# Tuning a minibinder against an Emticicia response regulator

The target is a response regulator from Emticicia.

Target sequence: MMNNLEKNEQKRCVLLVDDDKIINFMHQKLIKNCELPYPVEVVMSGQEALDYLTGKGAFEGIENRMLPGLVLLDINMPVMDGWAFLENYCTIDEKLRKGVFIVMLTSSIDPADKRRAEQNKDVRLYVNKPLTKGNLLKIIESYSQYLSNQISV

Starting binder: DEESEDESEYYIELLIEQAEEFSELLIEIYEDIRKEYGEEIAEQVREKILELFFERVERILEMAEEQ

Predicted starting complex, target first:
């Protein structure tokens, strides 16, 4: 049913998780310029990302909070980096993790960091930042396939 | 010598790829940001992109020297 898939996509946002406000701004603009059909939400830390996902902290009591589908997660953040976020993420309610597609964004070209990401079962893609139009469109294609497979299963 | 030339070519191609990717990003978003938010914000974006690019170049050159 195309309507059910479209309905699910329209109810989920892209969540940008990066402590650098200029990077978040660049990525928001890139997503807008590609005319992708996803609302975009921005948080500035791993803790805010957890709070957004769980509806806690600053997001408590927000009736219209849109659940994230695609999460673009920066690794290098102060206090709670992307790896620490993933450690906490795996302990939250499974209902809140269902339908979430995590892409780690990194400035590292070190093969060891790539191997570490590939070993984490919650990481779907590991992509260099900043995002470009090319790799953003590839991320969106992978996410769309993920959504299609979720409905088929 | 021939093995060393192959390694140099790999890193040169990697640098070219990075320059192309960062340039495409700048072309994609700079002018729209300038029109909507002004030159000062657009310049901050350009400076961030250049900062990330030079950090990437520095890392690639370090990897080339570790060979």

Every structure and binding outcome here is a computational estimate, and none has been measured.

## Along the binder's two helices

Problem: What does methionine in place of both Ile41 and Leu52, in the binder's second helix, do?

Solution: Predicted binding is improved, making this candidate the current lead. Position 41 still touches target Phe25, while position 52 adds target Ile23 and Lys129 to its Pro130 contact. Methionine's flexible reach may help, though neither substitution is tested alone.

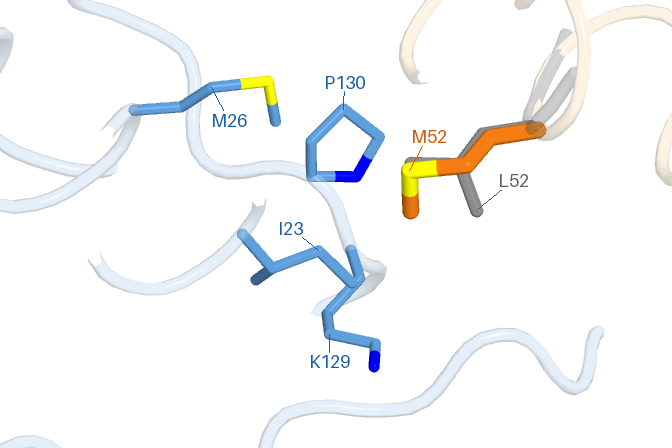
Methionine (orange) in place of Leu52 (gray), with target Ile23, Met26, Lys129 and Pro130 (blue). Dashes in these pictures mark polar contacts in a single prediction; only those that persist from model to model count as bonds in the text.

Problem: How about tyrosine in place of Phe22, glutamine in place of Glu28, glutamate in place of Asp32 and leucine in place of Lys48?

Solution: Predicted affinity is far lower, with no reliable placement of the binder. Leucine cannot reproduce Lys48's salt bridge to target Asp20, one possible cause among four substitutions.

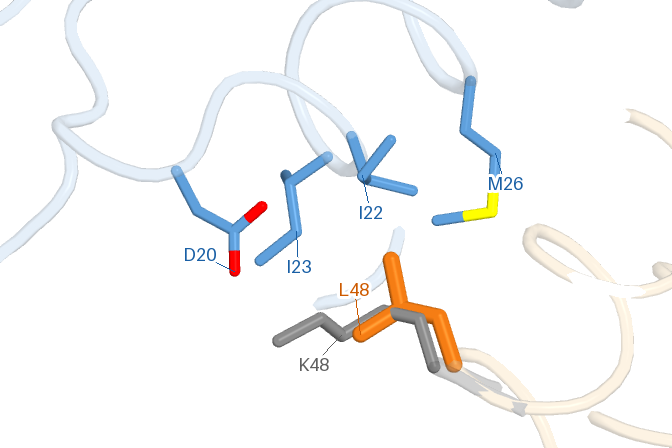
Leucine in place of Lys48, with target Asp20, Ile22, Ile23 and Met26.

Problem: What follows from proline in place of Phe22 and asparagine in place of Glu36?

Solution: The candidate is far inferior by the score, and its position is uncertain. Proline may disrupt the first helix where Phe22 meets target Pro130, and asparagine lacks the charge that pairs Glu36 with target Lys29.

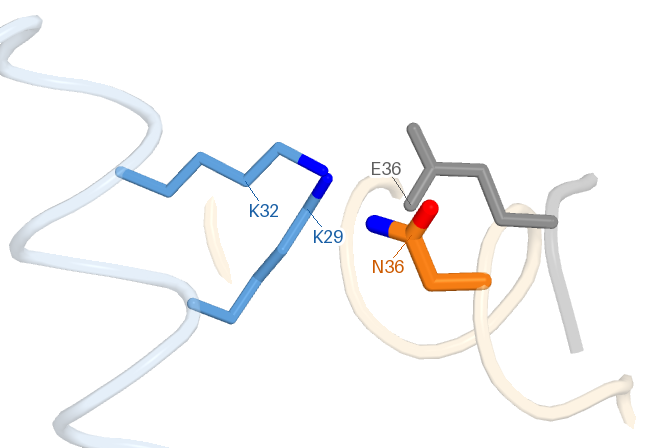
Asparagine in place of Glu36, overlaid on the earlier pose, with target Lys29 and Lys32.

Problem: What about aspartate in place of Glu21 and threonine in place of Glu28?

Solution: Predicted binding is essentially unchanged, so neither is kept. Asp21 settles against target Thr132, while Thr28 keeps a backbone hydrogen bond to target Asn33 but leaves target Leu30. Gains and losses may cancel.

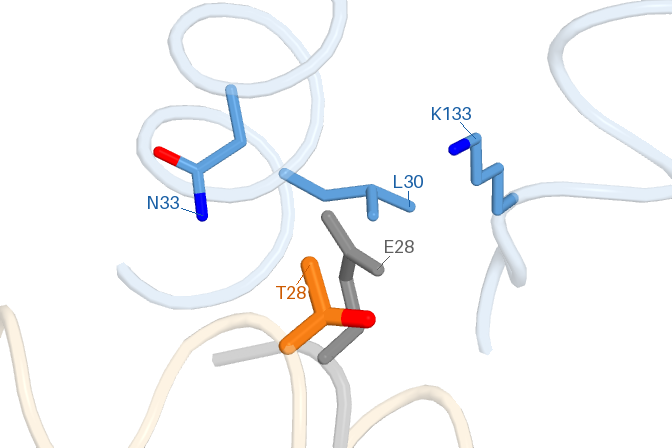
Threonine in place of Glu28, with target Leu30, Asn33 and Lys133.

## Target Phe25, Lys29 and Ile109

Problem: How does the binder fare with leucine in place of Ile29 and glutamine in place of Arg59?

Solution: Predicted affinity is higher, and both substitutions enter the current lead. Leucine keeps the same packing on target Met26, Lys29 and Leu30. Gln59 still rests on target Ile109 and adds hydrogen bonds to the backbone of target Ser107 and Ile109, plausibly because its amide can both donate and accept.

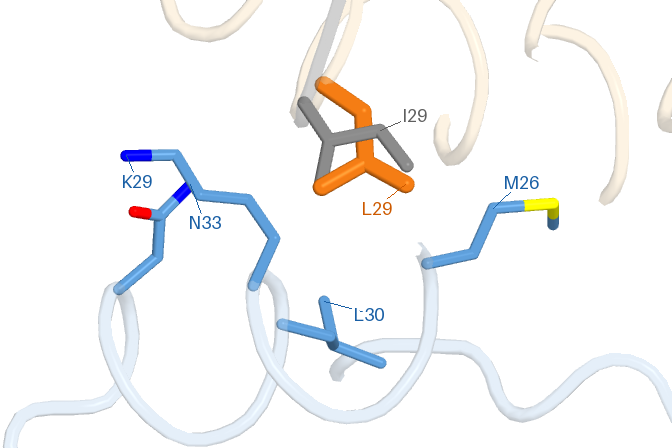
Leucine in place of Ile29, with target Met26, Lys29, Leu30 and Asn33.

Problem: What comes of threonine in place of Ile33, aspartate in place of Tyr37, alanine in place of Glu47 and aspartate in place of Glu55?

Solution: This candidate is superior by the score and becomes the current lead. Positions 33 and 37 both stay on target Phe25. The smaller Thr33 leaves target Lys29, and Asp37 forms a salt bridge with that lysine, a possible source of the gain. Ala47 makes no lasting contact, and Asp55 only grazes target Ser107.

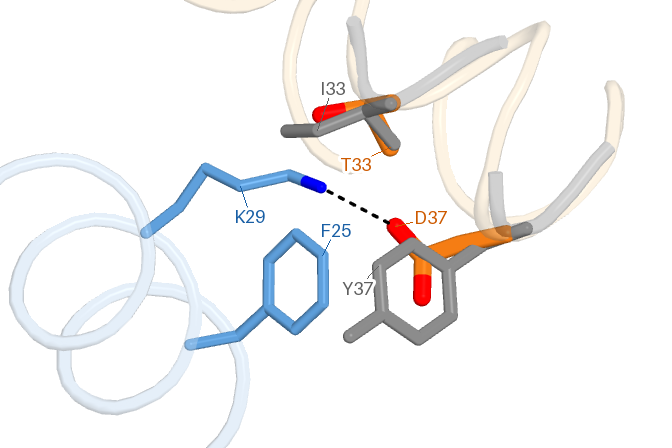
Threonine in place of Ile33 and aspartate in place of Tyr37, with target Phe25 and Lys29.

Problem: What happens with glycine in place of Phe22, glutamate in place of both Asp32 and Gln59, and isoleucine in place of Leu50?

Solution: Predicted binding is reduced. Glu32 gains a salt bridge to target Lys29, but Gly22 loses target Pro130, and Glu59 trades the backbone bond at target Ser107 for a bond to Ser108. Position 50 stays off the interface. Glycine may also loosen the helix.

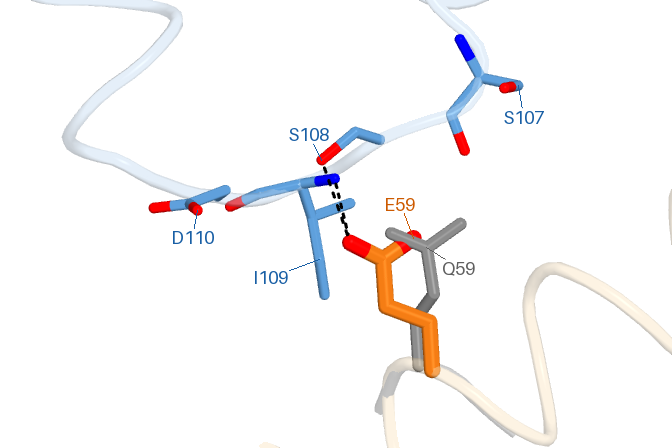
Glutamate in place of Gln59, with target Ser107, Ser108, Ile109 and Asp110.

## Target Asn33 and the loop around Pro130

Problem: What is the effect of tryptophan in place of Glu28 and isoleucine in place of Asp55?

Solution: Predicted affinity drops. Trp28 lies against target Leu30 and Asn33 without glutamate's hydrogen bond to the latter, and Ile55 has no stable partner. Binder Leu29 also loses target Leu30, so the bulky ring may disturb neighboring packing.

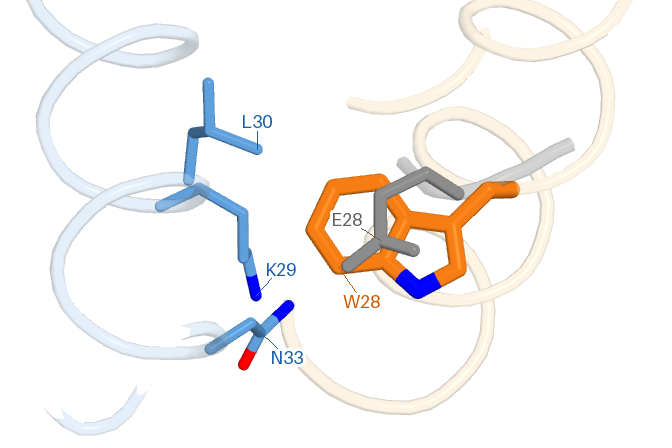
Tryptophan in place of Glu28, with target Lys29, Leu30 and Asn33.

Problem: How do threonine in place of Leu25 and leucine in place of Arg56 perform?

Solution: The pair is inferior by the score. Threonine merely brushes target Pro130, where Leu25 packs. Leu56 keeps target Ile109 but loses Asn128 and the hydrogen bond to the target's Lys129 backbone. Both replacements may be too short.

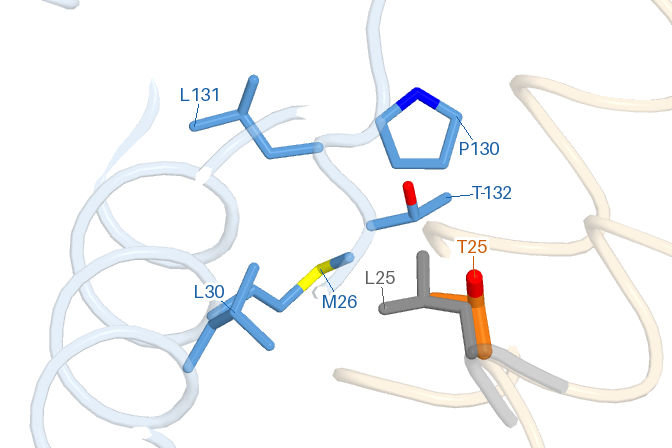
Threonine in place of Leu25, with target Pro130, Leu131 and Thr132.

Problem: What about leucine in place of Phe22, glutamine in place of Glu28, tyrosine in place of Asp37 and asparagine in place of Gln59?

Solution: Predicted binding is sharply reduced. Leu22 loses target Pro130, Gln28 moves from target Leu30 and Asn33 to Lys133, and Tyr37 gives up the salt bridge to target Lys29. Asn59, one carbon shorter than glutamine, misses both backbone bonds. These losses probably accumulate.

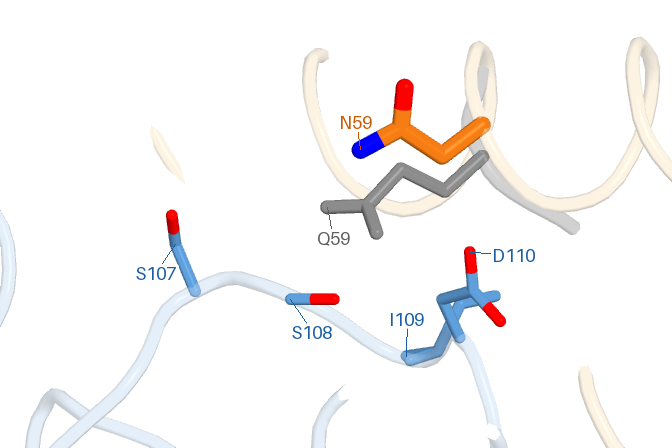
Asparagine in place of Gln59, with target Ser107, Ser108 and Ile109.

## The target's helical face and neighboring loops

Problem: What do aspartate in place of Glu21 and asparagine in place of Thr33 do?

Solution: Predicted affinity is lower, although the contacts do not show why: position 21 still skims target Thr132, and position 33 still meets target Phe25. Asp21 appeared earlier in a neutral candidate, so suspicion falls on asparagine, whose polar amide may suit the ring less well.

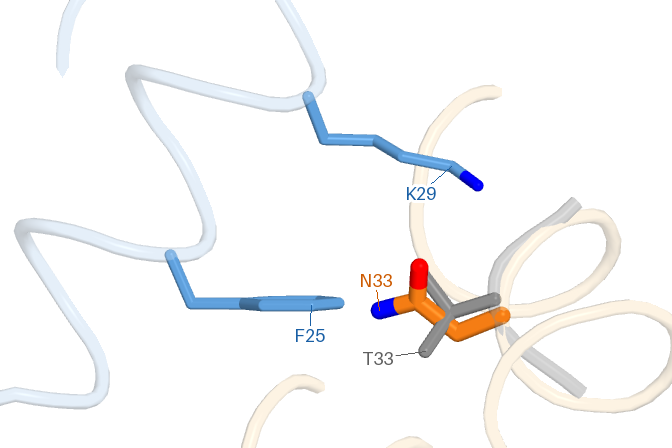
Asparagine in place of Thr33, with target Phe25 and Lys29.

Problem: What results from isoleucine in place of Gln44, Arg56 and Gln59, plus asparagine in place of Ile49?

Solution: By the score, it is greatly inferior. Positions 44 and 49 keep target Ile22 and Met26 respectively, though Asn49 sets a polar group against a greasy one. Isoleucine's side chain cannot hydrogen-bond, so positions 56 and 59 release the target backbone. New bonds from binder Gln18 apparently cannot compensate.

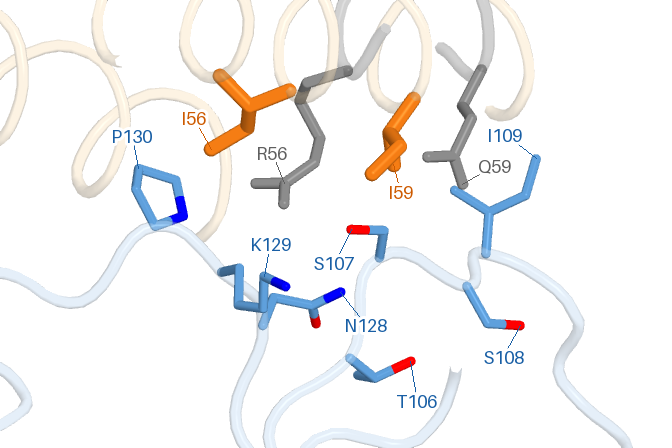
Isoleucine in place of Arg56 and Gln59, with target Ser107, Ile109, Asn128, Lys129 and Pro130.

Problem: How about tyrosine in place of Leu29 and serine in place of Asp55?

Solution: Predicted binding is reduced. Tyr29 reaches target Leu131 and bonds to its backbone but leaves target Lys29, while binder Glu28 loses its bond to target Asn33. Ser55 makes no persistent contact. Tyrosine may be too large here.

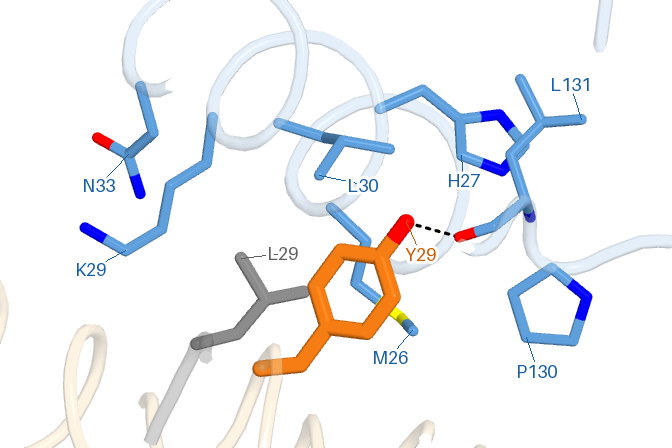
Tyrosine in place of Leu29, with target Met26, Lys29, Leu30 and Leu131.

Problem: What happens with glutamine in place of both Glu36 and Asp55?

Solution: Predicted affinity stays about level, and the current lead stands. Position 36 exchanges its salt bridge to target Lys29 for a hydrogen bond, while binder Asp32 picks up a salt bridge there, perhaps compensating. Gln55 loses only a faint contact.

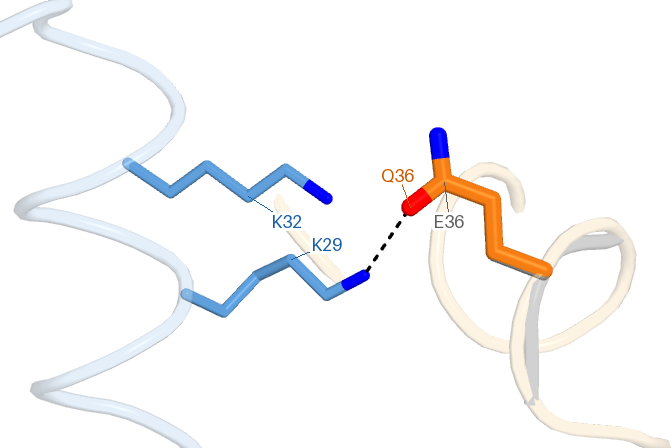
Glutamine in place of Glu36, with target Lys29 and Lys32.

Problem: What follows from tyrosine in place of Thr33 and isoleucine in place of Met41?

Solution: Predicted affinity is much lower. Both still touch target Phe25. Tyr33 also spreads onto target Met26 and Lys29, while binder Leu29 loses those same partners, suggesting crowding. Reverting position 41 may contribute too.

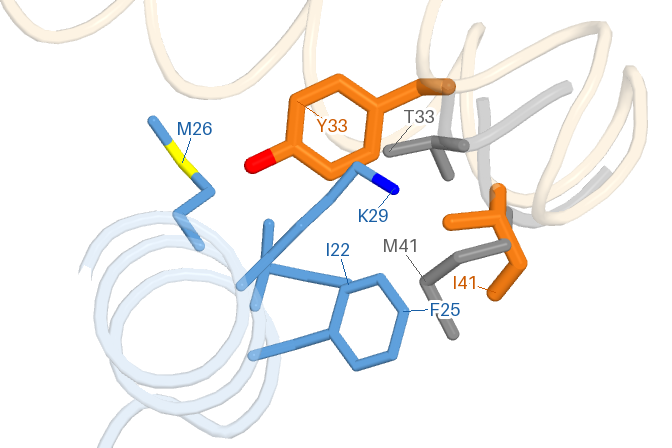
Tyrosine in place of Thr33 and isoleucine in place of Met41, with target Phe25, Met26 and Lys29.

## Beside target Ser107

Problem: What comes of leucine in place of Ile12 and asparagine in place of Asp55?

Solution: Predicted binding is effectively unchanged, so neither is adopted. Position 12 has no steady target partner either way, and Asp55's slight touch on target Ser107 seems dispensable.

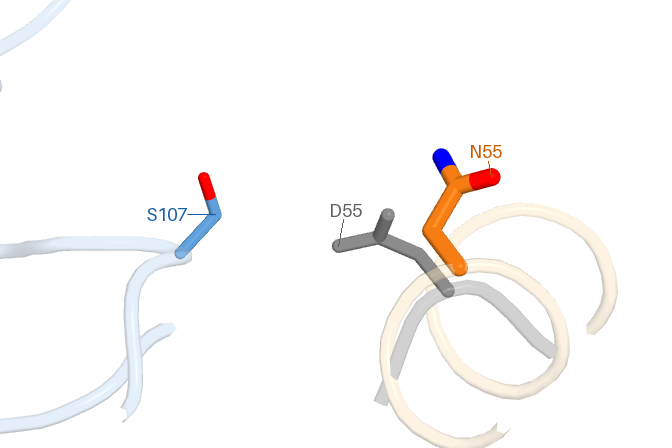
Asparagine in place of Asp55, with target Ser107.

Problem: What about glutamine in place of Glu28, proline in place of Asp37, threonine in place of Asp55 and tyrosine in place of Arg56?

Solution: The candidate is inferior by the score. Tyr56 keeps the bond to the target's Lys129 backbone and adds one at Thr106. However, Gln28 leaves target Leu30 and Asn33, Pro37 forfeits the salt bridge to target Lys29, and Thr55 finds no partner. These losses could mask any benefit from tyrosine.

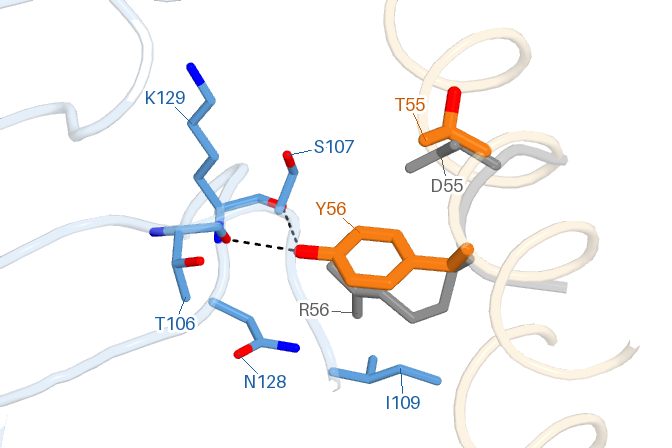
Tyrosine in place of Arg56 and threonine in place of Asp55, with target Thr106, Ser107, Asn128 and Lys129.

## The whole interface

The best design carries Leu29, Thr33, Asp37, Met41, Ala47, Met52, Asp55 and Gln59. Its interface is confidently modelled, and its predicted binding is greatly improved over the start.

Final binder: DEESEDESEYYIELLIEQAEEFSELLIELYEDTRKEDGEEMAEQVRAKILEMFFDRVEQILEMAEEQ

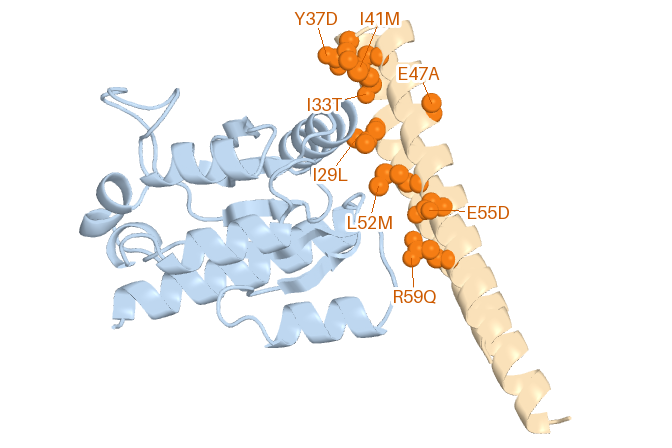
The final complex, with the target pale blue, the binder pale orange and substituted side chains as orange spheres.

The predictions favor hydrophobic packing on target Ile23, Phe25, Met26, Leu30 and Pro130, supplied by binder Phe22, Leu25, Leu29, Met41, Val45, Ile49 and Met52, with compact threonine at position 33. Around that core, they favor acidic side chains near target Lys29, binder Lys48 opposite target Asp20, and hydrogen bonds from Glu28 and Asp32 to target Asn33. Binder Arg56 and Gln59 offer the reach and polarity to bond with the target's loop backbones while packing on its Ile109.

Substitutions always came in groups, so individual lessons are inferences. Still, the predictions argue against replacing binder Phe22, putting bulky rings at positions 28, 29 or 33, or using purely hydrocarbon side chains at 56 and 59.